Target, an amidohydrolase-related domain-containing protein from Didymellaceae: MTILRLYLNGVFDQYPQLRLVIARPGTLPSLLPRIDMILDNIPAVDKPQRTFLEVWQHNFYLTTADTLDLSSLRPLLEQIPTDRVLYASLYPLEERGRSLMVALKESEFLTDEEWDNLAWKNAEQLFKLKMPETGPYNVNMRTRAEPGQHAVIV

Starting design, a 63-residue minibinder: SDDDLYLGVIFADEDGDNIKKRRFYLFMNFDGESEEEEERQFKIALRLIKAAYEYYQKKLANQ

Folding the sequences together gives this model.
Amino acid sequence: MTILRLYLNGVFDQYPQLRLVIARPGTLPSLLPRIDMILDNIPAVDKPQRTFLEVWQHNFYLTTADTLDLSSLRPLLEQIPTDRVLYASLYPLEERGRSLMVALKESEFLTDEEWDNLAWKNAEQLFKLKMPETGPYNVNMRTRAEPGQHAVIV
Amino acid sequence: SDDDLYLGVIFADEDGDNIKKRRFYLFMNFDGESEEEEERQFKIALRLIKAAYEYYQKKLANQ
Repeated sequence: MTILRLYLNGVFDQYPQLRLVIARPGTLPSLLPRIDMILDNIPAVDKPQRTFLEVWQHNFYLTTADTLDLSSLRPLLEQIPTDRVLYASLYPLEERGRSLMVALKESEFLTDEEWDNLAWKNAEQLFKLKMPETGPYNVNMRTRAEPGQHAVIV
Repeated sequence: SDDDLYLGVIFADEDGDNIKKRRFYLFMNFDGESEEEEERQFKIALRLIKAAYEYYQKKLANQ
């Protein structure tokens, strides 16, 4: 697993300002207990000083690009701070993303502020981009490539 | 296309209000299913992280 190899290499100890955006987290959240088991079998002297959980909570950003329903999204949101989660969808499958965000809002799992953060504010803060004023459906997660601009592609 | 999901690599200080925040975004595909492909992608990711860090340090020095 490439993420685990990166962690064990100590990149997060070496580069505390590093932030990784994982566009398709897939089953990574469900693998956290397995990652913990693997790390428990490694001597402490061979592991980074920061724990994987600390790094997961502070240095990782995940998108919702491959999250298809609320039952998949809620466990993700319980395992990582909501200010580390970015709404994204894959064009032309954006209808599922929109429906997911509506269902999330209606479930009241998040406060209104947390929902706004996930829908667009987290991406605005992370990338210093000018975000559309409309809701989560217009987050600039696509490349509109101009020289010198930085954007998240999902 | 639809399979072009990538790892974003960004360097920024923890102070979100700090103008020293710099962003460096790298595109790489994390779809390796064999151990050989995962090792290759890991080495590419390390090189990109180091390059992103050097860029970040230059931006801090030139502000």

The target site includes the strand L18–R24, the terminal strand A151–V154, helical residues such as R5, L6, N9 and F127, and neighboring loops. The binder has two strands and a helix. All structures and outcomes here are computed predictions, not laboratory measurements. Substitutions are always in the binder, and each variant is compared with the working design, the best one so far.

## Position 46

L46, in the binder's helix, packs against target N9. What does L46K do?

It is predicted to be deleterious, and no reliable binding pose emerges. A charged lysine probably fits poorly beside the target's nonpolar L6 and V11.

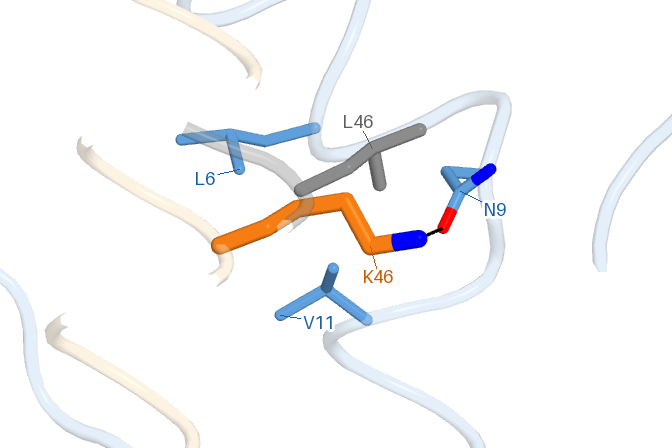
L46K near target L6, N9 and V11, with the old side chain gray, the new one orange and target residues blue. Here and below, any dashes link polar atoms that lie close in one sampled model; the text goes by what most predictions agree on, which may be fewer bonds.

## Positions 12, 21 and 49

Loop residues A12 and K21 hydrogen-bond to the backbones of target Q17 and Q125, respectively, while helical I49 packs against target Y15 and L18. How does A12Q/K21H/I49V fare?

The predicted effect is strongly negative. The complex cannot be placed with confidence, and no single substitution can be blamed.

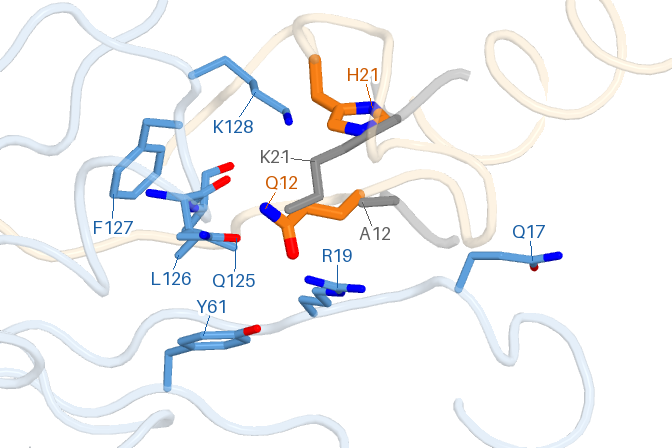
A12Q and K21H near target Q17, R19 and Q125–K128.

## Positions 23 and 38

R23, on the second strand, packs against target F127 and hydrogen-bonds to its backbone. Helical E38 bonds to the backbone of target M1. What follows from R23W/E38L?

The pair is predicted to diminish binding, leaving the pose uncertain. Losing either polar side chain could be responsible.

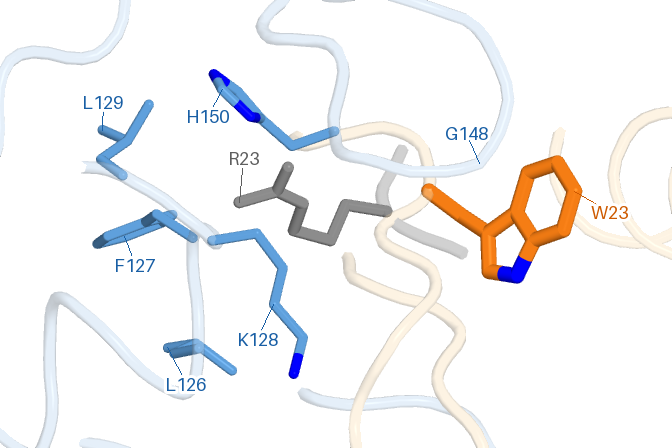
R23W near target F127, K128 and H150.

## Positions 8 and 39

G8, on the first strand, pairs with target V21 through its backbone, and helical E39 forms a salt bridge with target R5. What is the effect of G8M/E39D?

It is predicted to be beneficial and becomes the working design. M8 keeps the pairing and packs against target V21, F127 and M141, while D39 retains the salt bridge. Methionine plausibly fills a hydrophobic space that glycine leaves empty, though its contribution is not isolated.

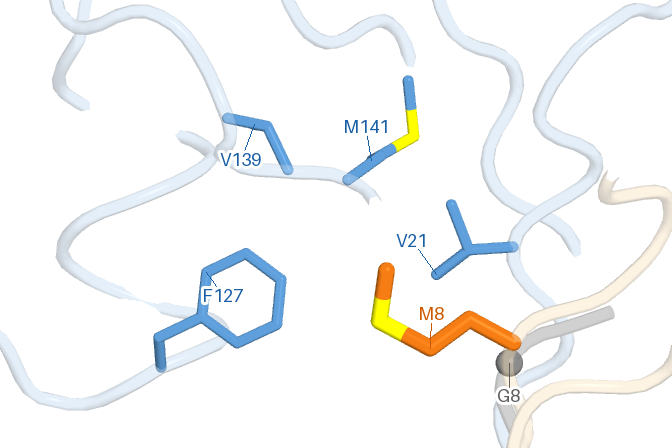
G8M among target V21, F127, V139 and M141.

## Positions 6 and 30

Y6, on the first strand, pairs with target A23, while loop residue F30 now has no lasting contact. What about Y6D/F30L?

This variant is predicted to be highly deleterious, with no dependable pose. Aspartate is a poor strand former and may disturb the pairing, but the two changes are confounded here.

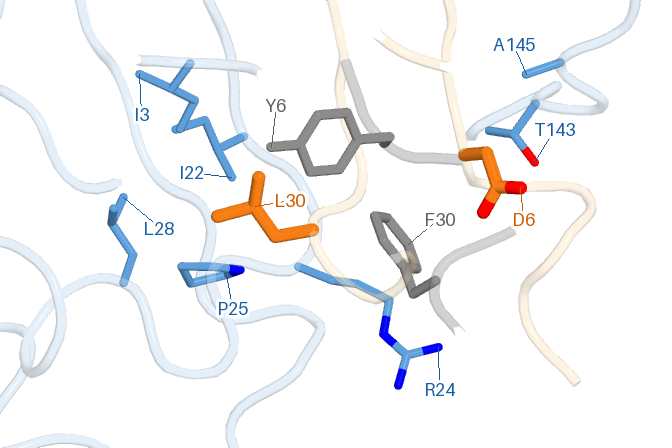
Y6D and F30L near target I3, I22, R24 and T143.

## Positions 12, 17 and 30

In the binder's loops, A12 pairs with target Q17, D17 forms a salt bridge with target K128, and F30 makes no consistent contact. How does A12V/D17R/F30L compare?

It is predicted to boost binding greatly, and all three substitutions are carried forward. V12 adds a hydrogen bond to target Q17 and packs against Q17 and R19. R17 rests on target Q125, and binder N18 gains a backbone bond to L126. L30 still lacks a steady partner, so better seating of residues 12–18 may explain the gain. Its presence also points to Y6D as the previous variant's problem.

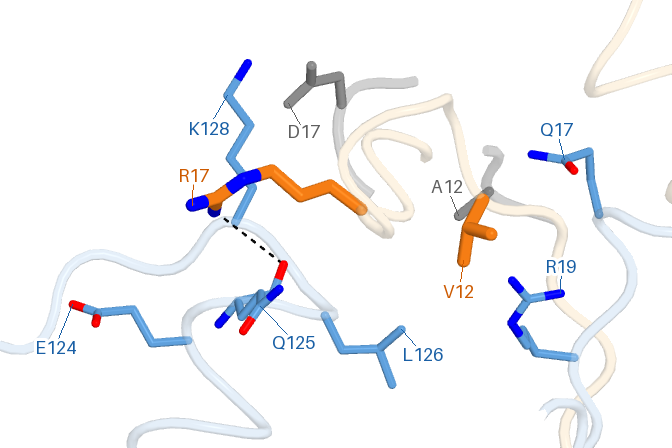
A12V and D17R near target Q17, R19, Q125 and K128.

## Position 23

R23 now packs against target F127 and pairs with target V154. What does R23Y change?

The predicted effect is negative. Tyrosine keeps both contacts, so they do not explain the result, although binder R22 and F27 lose packing against target I153 and H150, respectively.

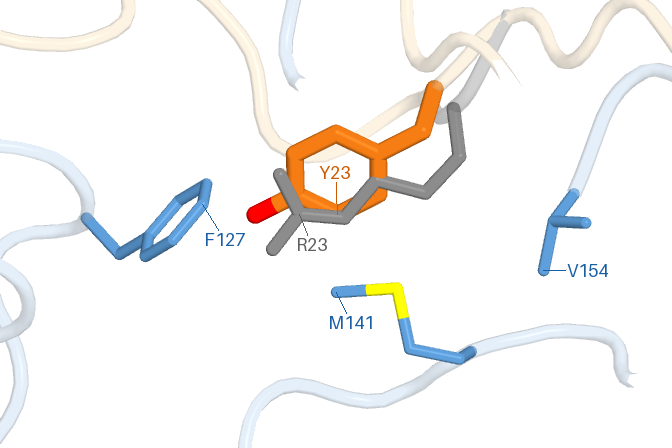
R23Y beside target F127, M141 and V154.

## Positions 11 and 39

F11, on the first strand, lies against target Y15, Q17 and L18, and D39 forms a salt bridge with target R5. What happens with F11M/D39E?

Binding is predicted to diminish sharply. The pose shifts, putting M11 against target W120, A123, E124 and F127. Because E39 keeps the salt bridge, losing an aromatic anchor is the likelier cause.

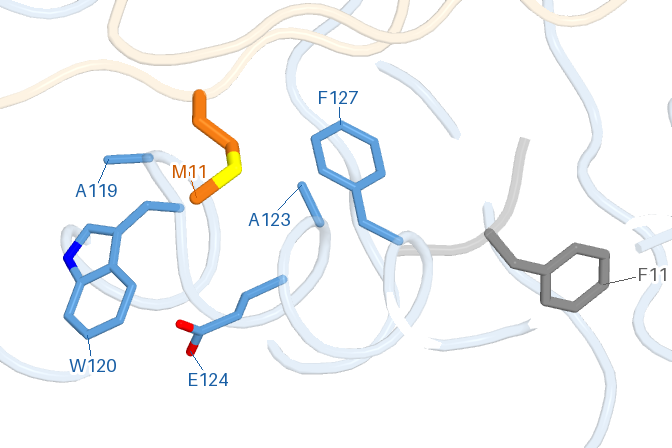
F11M near target W120, A123, E124 and F127.

## Positions 26 and 46

L26, on the second strand, grazes target H150 and A151, while L46 packs against target L6 and N9. How does L26S/L46H perform?

It is predicted to be deleterious. S26 has no stable contact, H46 only brushes target L6 and V11, and backbone pairing with target V152 and V154 disappears. Either leucine may help hold the binder in place.

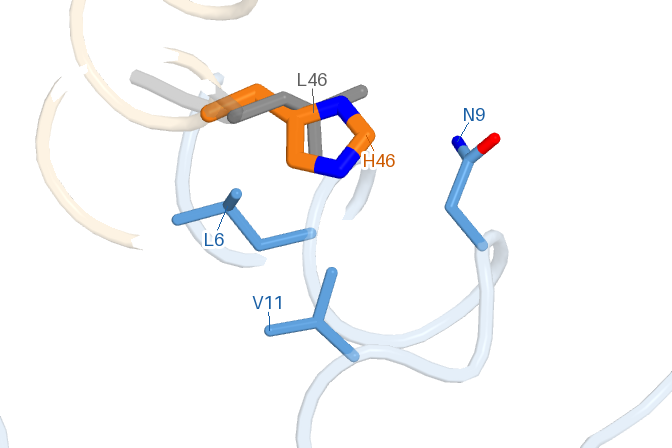
L46H near target L6, N9 and V11.

## Positions 12 and 16

V12 hydrogen-bonds to target Q17 and packs against Q17 and R19. Loop residue G16 lightly touches target Q125 and L126. What is expected of V12Q/G16Y?

The predicted effect is large and negative. Q12 keeps only the backbone pairing, Y16 finds no partner, and binder N18 loses its bond to target L126. The loop may need valine's compact packing, glycine's flexibility, or both.

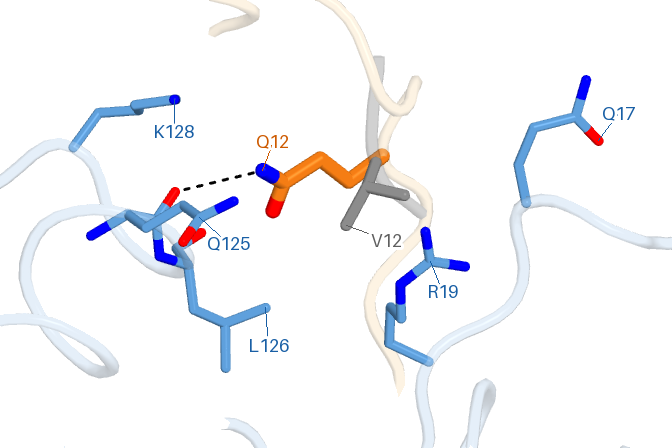
V12Q near target Q17 and R19.

## Positions 5 and 42

L5, on the first strand, packs against target R24, and helical F42 against target R5, L6 and N9. What does L5I/F42N do?

It is predicted to boost binding and becomes the working design. I5 just reaches target I22. N42 still packs against target R5 and hydrogen-bonds to N9 and the T2 backbone. A small amide seems to suit these polar partners, though I5 may contribute too.

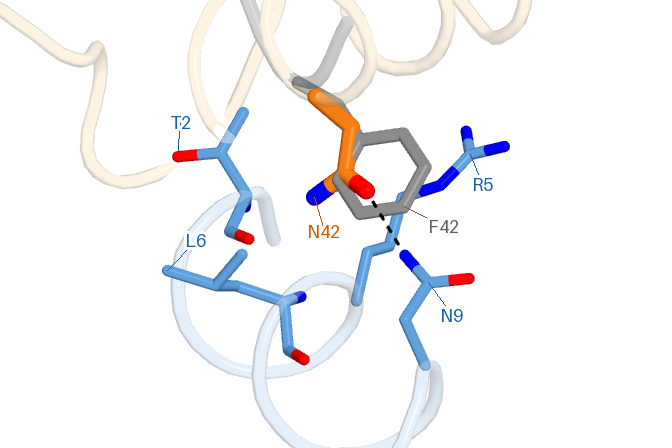
F42N among target T2, R5, L6 and N9.

## Positions 2, 42 and 46

Loop residue D2 has no steady partner, N42 contacts target T2, R5 and N9, and L46 packs against target L6 and N9. How does D2E/N42E/L46T compare?

It is predicted to be neutral and is not adopted. E2 remains unengaged. E42 trades the bond to target T2 for a salt bridge with R5, keeping the N9 bond, while T46 only skims L6. Gains and losses may cancel.

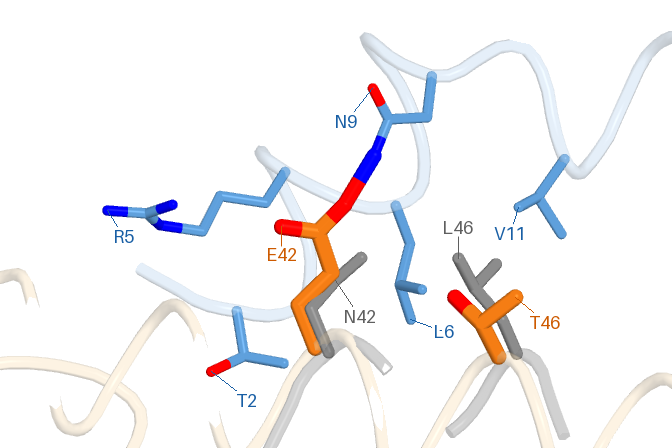
N42E and L46T near target R5, L6 and N9.

## Positions 2 and 18

D2 makes no regular contact, while loop residue N18 pairs with target L126 and packs against F127. What comes of D2W/N18Y?

The variant is predicted to diminish binding. Y18 preserves both contacts, and W2 gains a backbone bond to target R24. Those contacts offer no explanation, but elsewhere binder Y6, L30 and E35 lose interactions with target R24, T2 and R5, respectively.

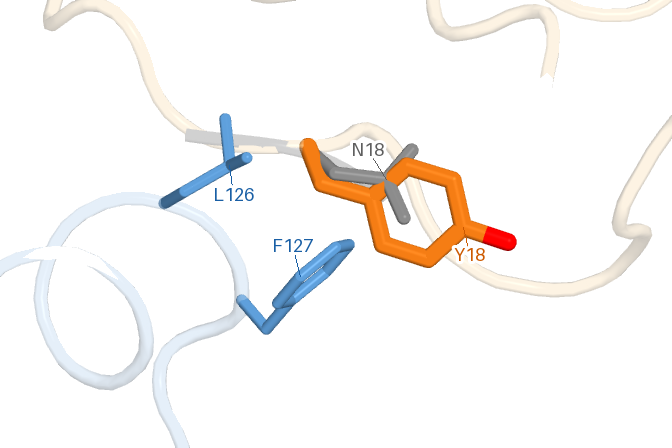
N18Y beside target L126 and F127.

## Positions 16 and 53

G16 sits at the edge of target Q125 and L126, and helical Y53 packs against target Y15. What is the effect of G16R/Y53I?

The predicted effect is strongly negative, and no credible pose is found. Arginine might strain the loop or repel target K128, while isoleucine gives up an aromatic contact.

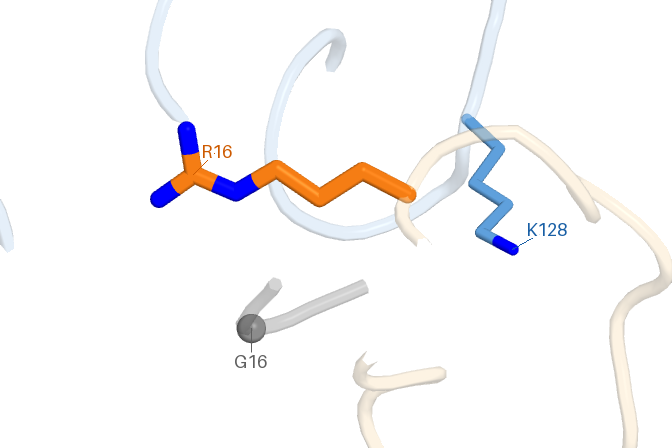
G16R near target K128.

## Positions 40 and 45

In the binder's helix, R40 hydrogen-bonds to target H150 and A45 grazes target L6. How does R40F/A45V fare?

It is predicted to be highly deleterious, with the pose unresolved. Phenylalanine cannot replace arginine's hydrogen bond, and branched valine may crowd the interface or weaken the helix.

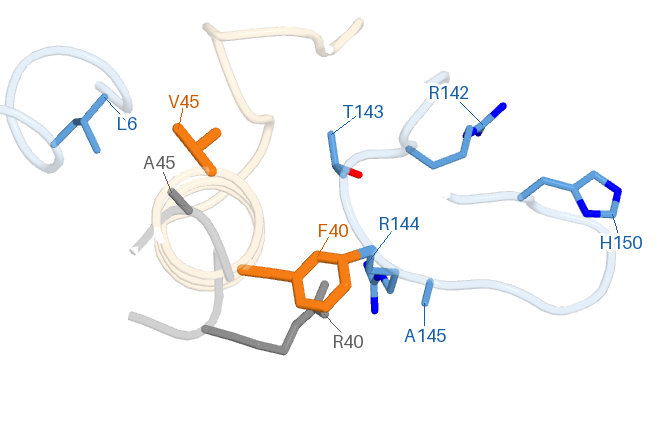
R40F and A45V near target L6, R142 and H150.

## Position 25

Y25, on the second strand, packs against target M141, T143 and V154 and bonds to the backbones of R142 and V152. What does Y25D do?

It is predicted to diminish binding greatly. D25 holds no lasting contact, and the binder shifts. A short, charged side chain probably cannot replace the ring's broad packing.

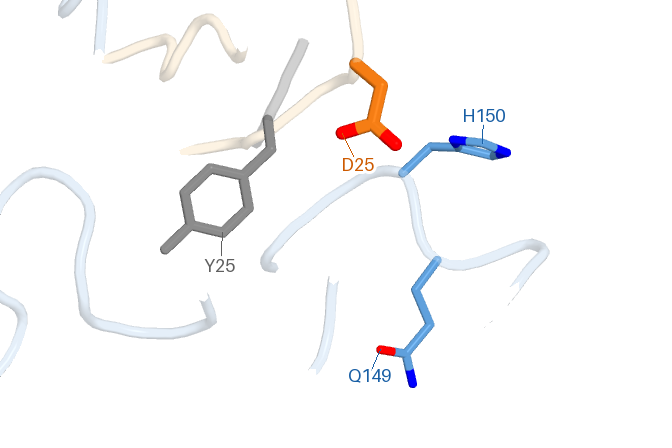
Y25D near target Q149 and H150.

## Position 28

M28, on the second strand, packs against target T2. What follows from M28L?

It is predicted to be beneficial and is carried forward. L28 only brushes target T2 and H150. Binder I5 gains packing against target I3, while D39 loses its salt bridge. These contacts do not clearly explain the gain.

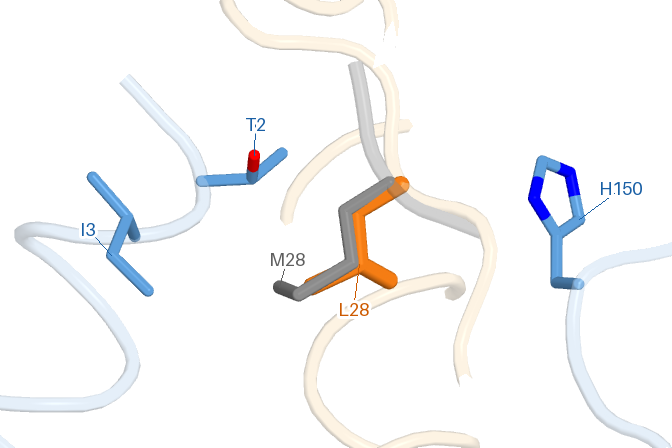
M28L near target T2, I3 and H150.

## Position 28 again

L28 lightly contacts target T2 and H150. What happens with L28D?

The predicted effect is severely negative, with no trustworthy pose. Since methionine and leucine are both accommodated, this position probably needs a nonpolar, strand-compatible residue, perhaps to support the binder's own fold.

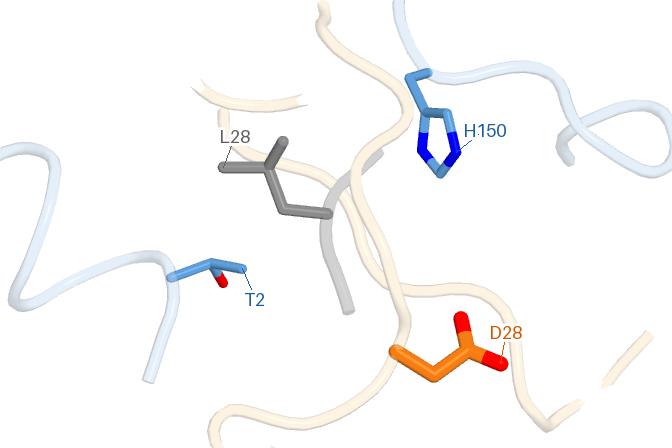
L28D near target T2 and H150.

## What the target wants

The best design carries L5I/G8M/A12V/D17R/M28L/F30L/E39D/F42N. It is predicted to bind far better than the starting design, with a confidently modelled interface.

Final sequence: SDDDIYLMVIFVDEDGRNIKKRRFYLFLNLDGESEEEEDRQNKIALRLIKAAYEYYQKKLANQ

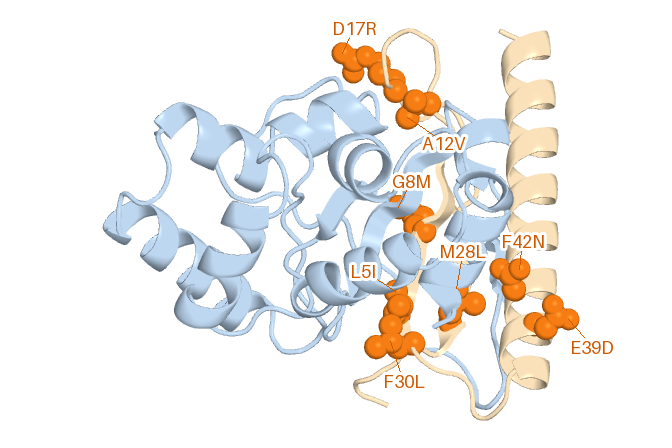
The final complex, with the target pale blue, the binder pale orange and side chains that differ from the start as orange spheres.

The predictions favor two stretches of backbone pairing: binder residues 6–12 along target Q17–A23, and binder residues 23–27 along target H150–V154. Along these, they favor hydrophobic M8 against target V21, F127 and M141, aromatic F11 and Y25, compact V12, and leucine at 28. Arginine is preferred at 23. In the binder's helix, the favored pattern is a polar residue at 42, facing target R5 and N9, with L46 and I49 against target L6.

The predictions disfavor aspartate at binder strand positions 25 and 28, and probably 6, as well as lysine at 46 and aromatics at 23. Variants that enlarge G16, put glutamine at 12 or replace R40, A45 or Y53 also fare poorly, though each comes with other substitutions, so those warnings are less certain.